A phenylalanine on a loop is the most distinctive residue of this site, a lone aromatic ring among aliphatic, polar and charged neighbours. It belongs to glutaredoxin from Marinococcus luteus, the target of the nanobody mutated here.

Target sequence: MVTLYTIDGCQDCWHWREMLEKNHISFREKNLFTDKQAVNDLLASIGEVKAPVLLCRKKQIPLSSVLASHC

Starting nanobody: QVKLEESGGGLVQAGGSLRLSCAASERLPDRYALAWFRQAPGAEREFVAVILLGNGATYYADSVKGRFTISRDNAKVTVYLQMNNLKREDTAVYFCAVTSHFFSVSKEEDYRYWGQGTQVTVSS

Modelled complex:
Amino acid sequence: MVTLYTIDGCQDCWHWREMLEKNHISFREKNLFTDKQAVNDLLASIGEVKAPVLLCRKKQIPLSSVLASHC
Amino acid sequence: QVKLEESGGGLVQAGGSLRLSCAASERLPDRYALAWFRQAPGAEREFVAVILLGNGATYYADSVKGRFTISRDNAKVTVYLQMNNLKREDTAVYFCAVTSHFFSVSKEEDYRYWGQGTQVTVSS
Repeated sequence: MVTLYTIDGCQDCWHWREMLEKNHISFREKNLFTDKQAVNDLLASIGEVKAPVLLCRKKQIPLSSVLASHC
Repeated sequence: QVKLEESGGGLVQAGGSLRLSCAASERLPDRYALAWFRQAPGAEREFVAVILLGNGATYYADSVKGRFTISRDNAKVTVYLQMNNLKREDTAVYFCAVTSHFFSVSKEEDYRYWGQGTQVTVSS
């Protein structure tokens, strides 16, 4: 249920992905430039378009909370 | 280096419409975001609208939602801002800007290339 929102060439996006994978967190990834729904997801949830973002149940959640399995 | 040229500004009565154009010197890659910003006299430049060129997704400032529409032509060399139901508070110099990389699409600091601006004046 965790979704990571990214863009190409983003160092923070790369680091967040590595942290999720290293900690065996199941997640979906959506790229803002290739997935039109990604932009709509962010607008509906947080009202702005930025990257990286993690959403859990349509709410922005810190990486630390996801790594602690609070999603 | 990409060059941008705005056009379509002018004087219009409140309630009226204008269409701004932003022409790029070359076709922009799909990874580009193109935004409009505006600056009223004595104010900071503020975000108006953006289109992600690769997928056509759009996003608008709350102050213009429902009144302004950003779009692009099929050749992806011109982006338009259709401005309807214009208000006196829409009076500003309008700038188009592009970037291939951003942390936030609404932050002017993330935009690399800028046009010189076009004046829009809304009279009562």

All structures and binding effects were predicted by computation, and none was measured. Numbering is sequential along each chain, with no antibody scheme. Each trial mutated the parent sequence, meaning the best design so far.

The F102->Y + V105->P change, in the binder's CDR3 loop, was predicted to hurt binding. Neither the starting nanobody nor this variant could be placed reliably on the target, so contacts could not explain the result. Both mutations were dropped.

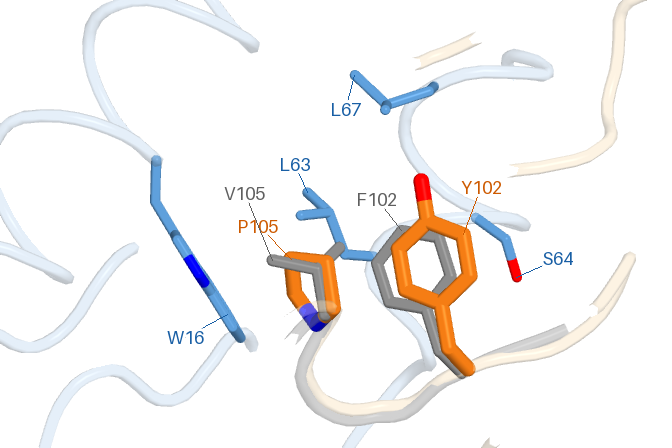
F102->Y + V105->P near target W16, L63, S64 and L67, with the old binder laid onto the new pose, old side chains gray, new ones orange and target residues blue. In every panel, a dashed line is a polar contact in that particular model; the text follows the consensus of the predictions, so the two can differ.

Carrying A57->E in CDR2, the binder was expected to attach less firmly. A methyl group became a longer, negatively charged side chain, but its partners were unknown because the pose remained uncertain. Alanine stayed.

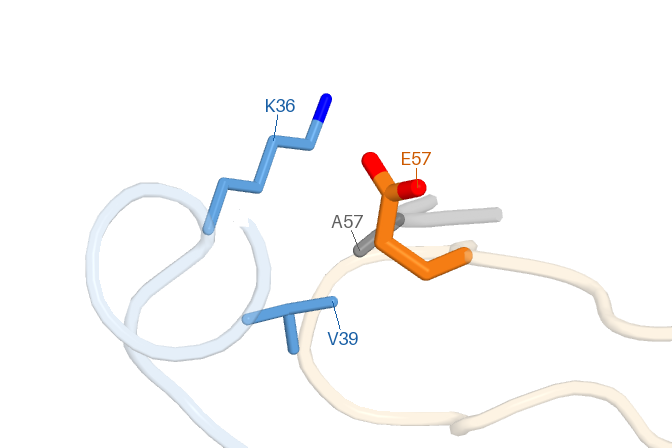
A57->E with target K36 and V39.

Next came R31->H + Y59->H. This binder was predicted to bind more strongly than the parent sequence, and it settled into a well-defined pose. H31 in CDR1 lay against target F33, the loop phenylalanine, while H59 in CDR2 met target L43 and V49. Compact histidine rings may suit these hydrophobic surfaces, though neither mutation was tested alone. Both were carried forward.

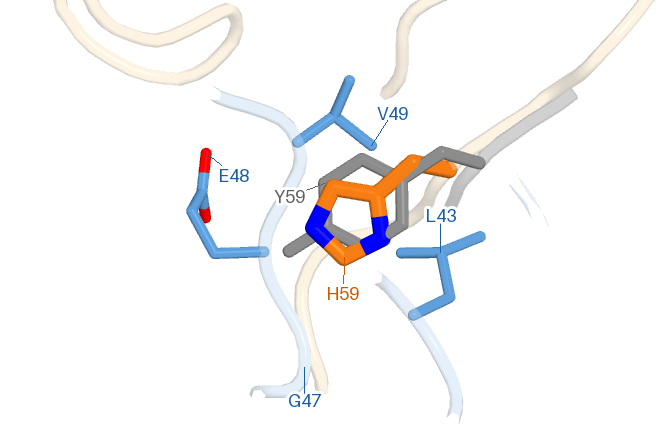
Y59->H with target L43, G47, E48 and V49.

The F103->Y + S104->P change was computed to hurt binding badly and was discarded. In the parent sequence, binder F103 made a backbone-to-backbone hydrogen bond with target A51, and S104 hydrogen-bonded to target E48. The variant had no dependable pose. Proline lacks serine's hydroxyl and restricts the backbone, which may have disturbed this stretch of CDR3.

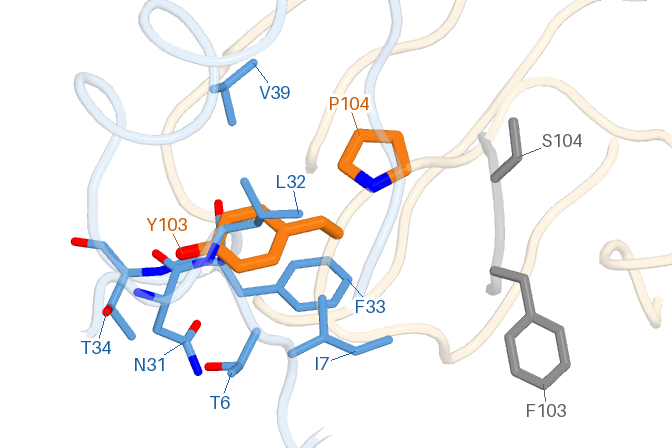
F103->Y + S104->P laid onto the earlier pose, near target I7, L32, F33 and V39.

With D30->N + S104->F, the binder was expected to attach far less firmly. Binder D30 had only grazed target F33, whereas S104 had the hydrogen bond to target E48, which a phenylalanine side chain cannot make. That made position 104 the likelier culprit, but the pose became uncertain and the effects could not be separated. Neither was kept.

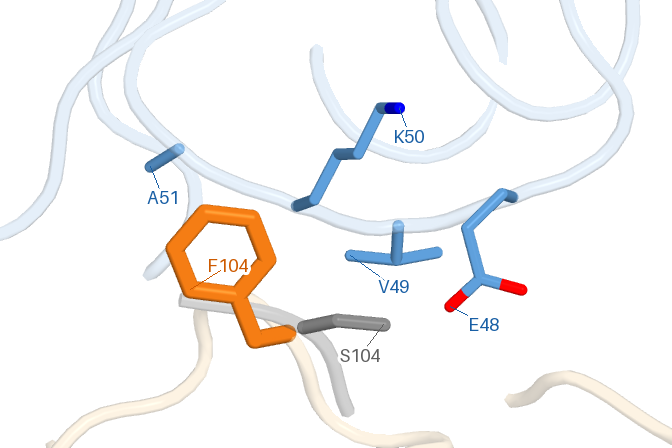
S104->F laid onto the earlier pose, with target E48, V49, K50 and A51.

The next trial evaluated D30->S + F102->I. Predicted binding was far weaker than for the parent sequence, which was retained. Binder F102 had nestled among target I7, L32 and F33, and the variant could no longer be placed with confidence. Branched isoleucine may fill that hydrophobic patch less well than a flat ring, although the serine could also have contributed.

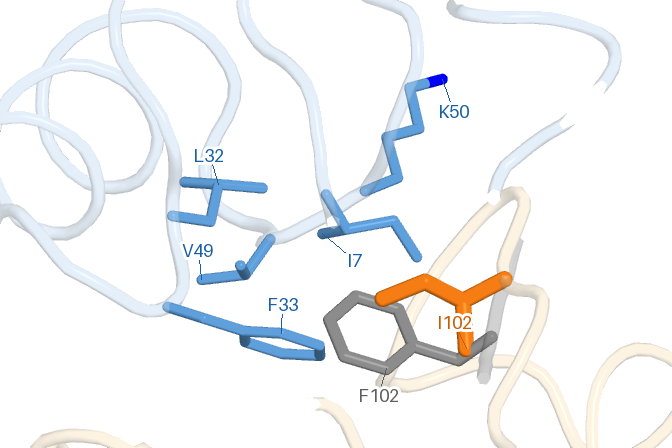
F102->I with target I7, L32, F33, V49 and K50.

The N55->R + H59->Y change was predicted to weaken binding sharply. Binder N55 had hydrogen-bonded to the backbone of target L32 and leaned on K36, while binder H59 had covered target L43 and V49. No clear pose survived. Arginine beside a lysine could be repelled, and the restored tyrosine might fit less well than histidine. The pair was rejected.

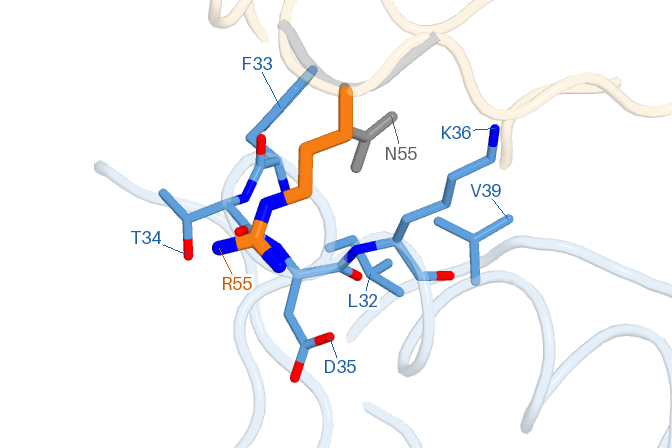
N55->R laid onto the earlier pose, with target L32, F33, T34 and K36.

Carrying D110->E, the binder was expected to attach more firmly. This CDR3 mutation kept the negative charge and added one methylene. Neither side chain touched the target consistently, so the contacts did not explain the gain. E110 joined the parent sequence.

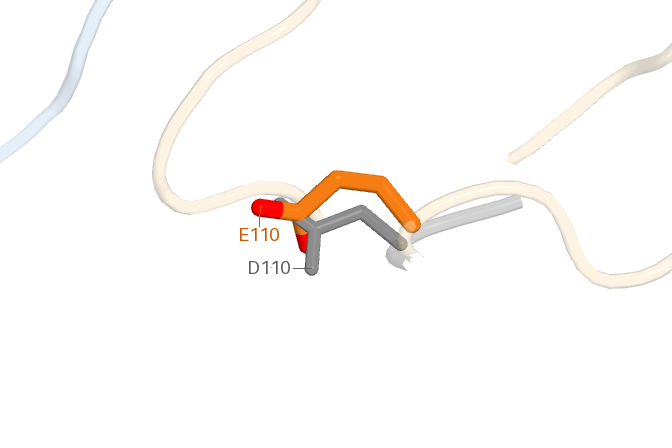
D110->E, with no target residue close enough to be drawn.

N55->S was evaluated next. This binder was modelled as binding more strongly than the parent sequence and replaced it. Serine preserved the hydrogen bond to the backbone of target L32 and the contact with K36, while adding a backbone-to-backbone hydrogen bond with target F33 and contact with T34. The shorter side chain probably let CDR2 draw closer to the target loop.

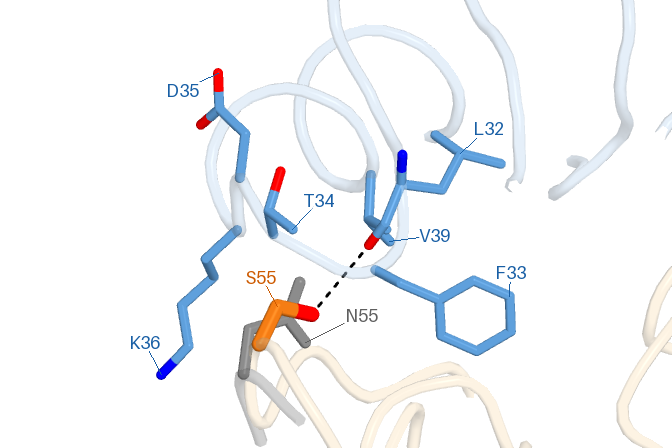
N55->S with target L32, F33, T34 and K36.

The G56->D + S104->T change was predicted to help binding, and both mutations were kept. Binder position 56 only brushed target K36, before and after. S104 by now merely skimmed target E48, V49 and K50, whereas T104 rested against E48 and K50. Elsewhere, binder A33 gained contact with target F33, binder F102 reached target K50, and binder S106 hydrogen-bonded to target E48. Threonine's extra methyl may have seated CDR3 better, though aspartate near a lysine could also have helped.

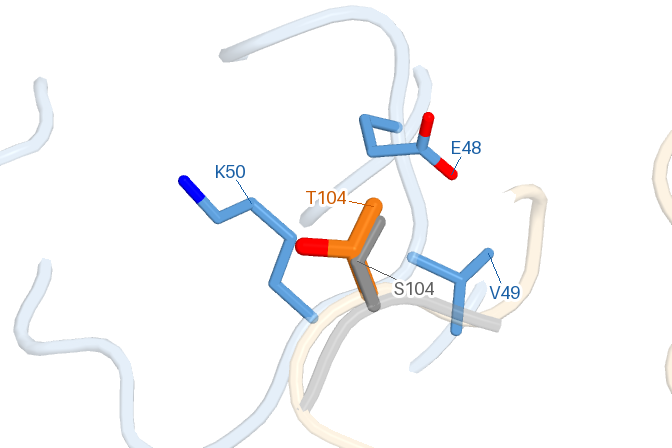
S104->T with target E48, V49 and K50.

With G54->M in CDR2, the binder was expected to hold the target less firmly. Glycine had scarcely reached target F33, and methionine pressed against both F33 and T34. However, binder A33 lost target F33, and binder L52 lost target L32 and F33. The added bulk seemed to displace more useful packing than it supplied, and glycine stayed.

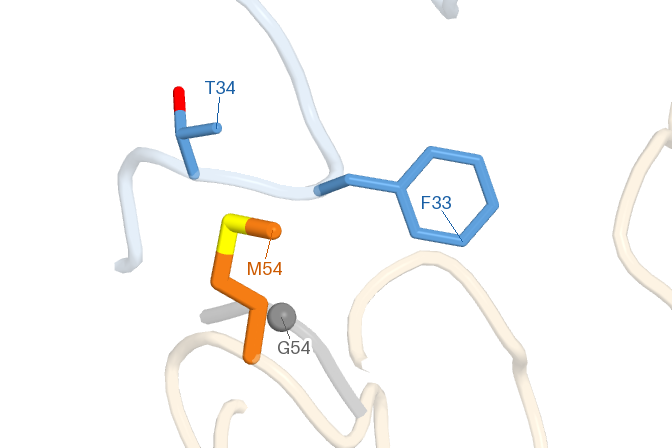
G54->M with target F33 and T34.

The following trial evaluated L52->F, also in CDR2. This binder was predicted to bind about as strongly as the parent sequence. Leucine had touched target L32 and F33, while phenylalanine touched F33, V39 and V49. Meanwhile, binder S55 lost its hydrogen bonds to the target backbone, and binder A33 lost target F33. Gains and losses apparently cancelled, and leucine was retained.

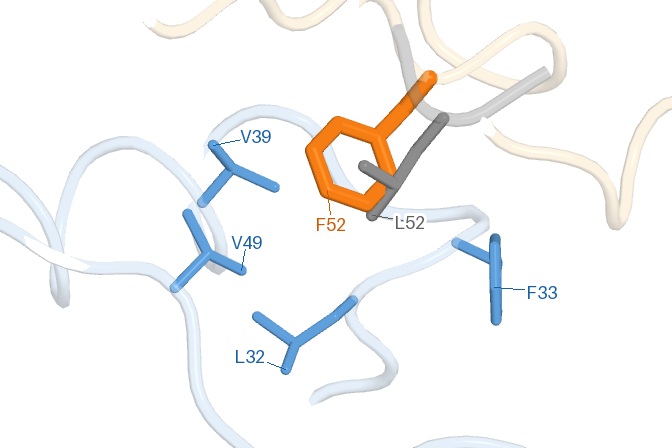
L52->F with target L32, F33, V39 and V49.

The A57->W + V105->M change was computed to hurt binding severely. Binder A57 had fitted against K36 and V39 on a target helix, and binder V105 had lain against target V49, their backbones hydrogen-bonded. The variant lacked a reliable pose and was dropped. Either larger side chain, especially tryptophan, could have crowded a close fit.

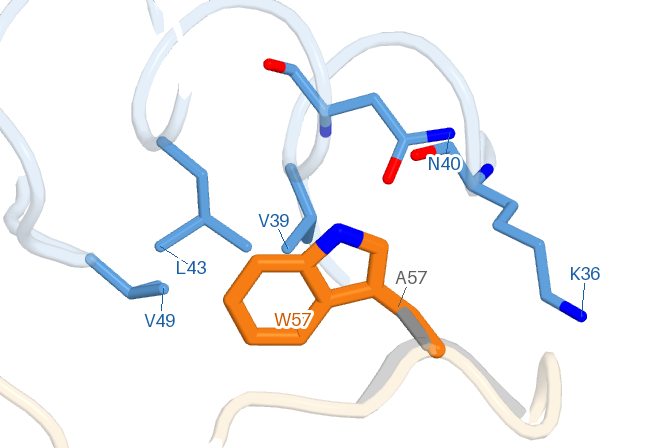
A57->W laid onto the earlier pose, with target K36, V39, N40, L43 and V49.

Carrying H31->Q, the binder was expected to attach with about equal firmness. Histidine had only a glancing contact with target F33 at this stage, as did glutamine, suggesting that this CDR1 position did not need a ring. H31 remained.

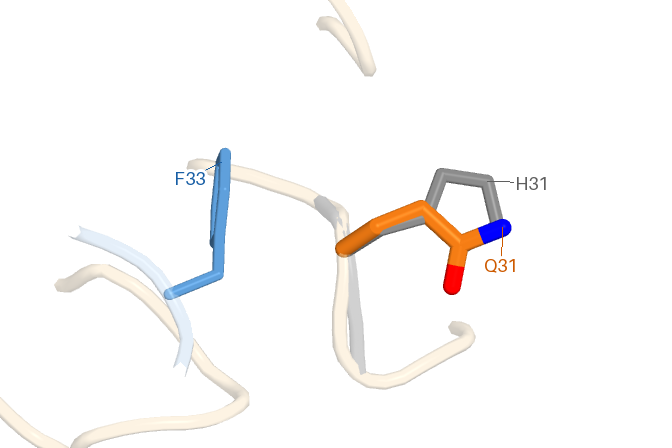
H31->Q with target F33.

Then came G54->R. This binder was predicted to bind far more weakly than the parent sequence and was set aside. Arginine lay against target F33 and T34, where glycine had just grazed F33. Binder A33 and S55 both lost their packing against target F33, and S55 lost its hydrogen bond to the backbone of target L32. As with methionine, a long side chain seemed to wedge its neighbours away.

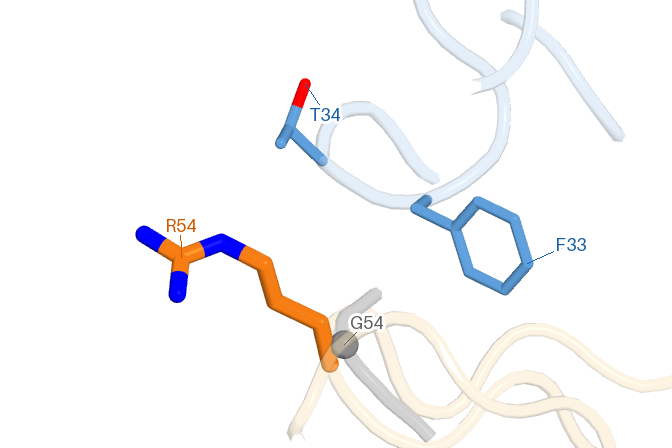
G54->R with target F33 and T34.

The F103->Y change was predicted to be roughly neutral for binding and was not adopted. Tyrosine kept the backbone hydrogen bond with target A51 but traded contacts with target K50, A51 and P52 for one with D12. This tolerance suggested that proline was behind the earlier F103->Y + S104->P result, although the parent sequence had since changed.

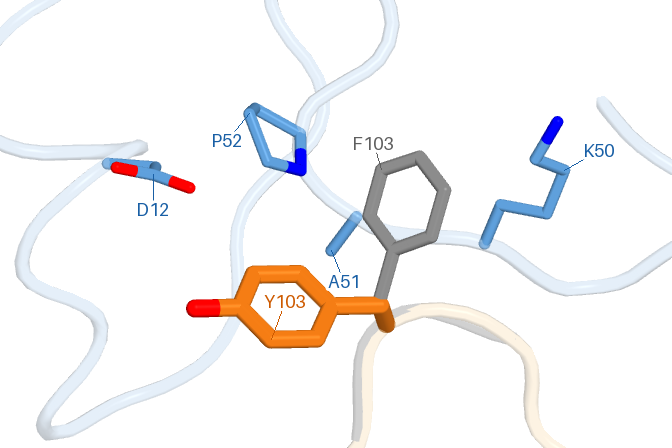
F103->Y with target D12, K50, A51 and P52.

With D30->Y + F102->K, the binder was expected to attach much less firmly. Where binder D30 had brushed target F33, Y30 lay against F33 and D8 and hydrogen-bonded to the latter. But K102 made no lasting contact, whereas F102 had touched target I7, L32, F33, V49 and K50. Binder F103 picked up target I7 and F33, while binder H101 lost target I7 and C10, and binder A33 lost target F33. The cost of burying a charge probably kept lysine out of the hydrophobic patch. Neither mutation was kept.

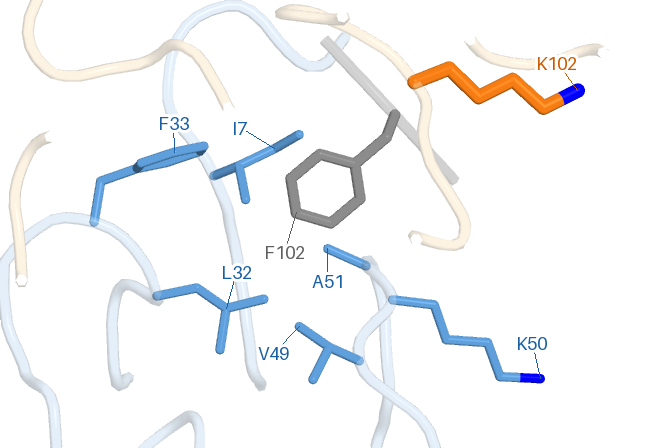
F102->K with target I7, L32, F33, V49, K50 and A51.

The best design overall carried R31->H + N55->S + G56->D + Y59->H + S104->T + D110->E. It had a confidently modelled interface and was predicted to bind far better than the starting nanobody.

Final sequence: QVKLEESGGGLVQAGGSLRLSCAASERLPDHYALAWFRQAPGAEREFVAVILLGSDATHYADSVKGRFTISRDNAKVTVYLQMNNLKREDTAVYFCAVTSHFFTVSKEEEYRYWGQGTQVTVSS

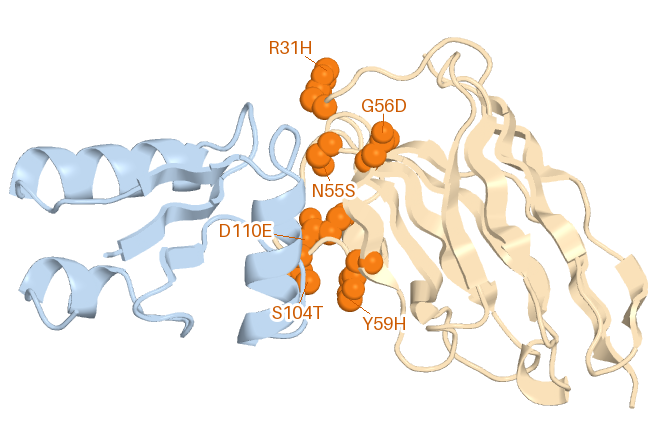
The final complex, with the target pale blue, the binder pale orange and side chains that differ from the start as orange spheres.

For this target, the predictions favored phenylalanine at binder position 102, set into the hydrophobic patch of target I7, L32, F33 and V49, with binder H101 alongside on target I7 and C10. The following CDR3 residues ran along the target loop from E48 to P52. An aromatic residue at 103 and valine at 105 supplied backbone hydrogen bonds, while the small, hydroxyl-bearing T104 and S106 met target E48.

Around target F33 and the nearby helix, the predictions favored compact binder residues: A33, G54, A57 and a serine at 55 that could hydrogen-bond to the target backbone. Binder position 52 accepted leucine or phenylalanine, and H59 covered target L43 and V49. E110 helped for reasons the contacts did not reveal.

The predictions disfavored long side chains at binder position 54 and, before any pose was clear, glutamate at 57. On the weaker evidence of paired mutations, they also disfavored replacing F102, putting proline or phenylalanine at 104, and adding bulk at 55, 57, 59 or 105. New contacts brought no predicted benefit when they came at the expense of the close fit around target F33.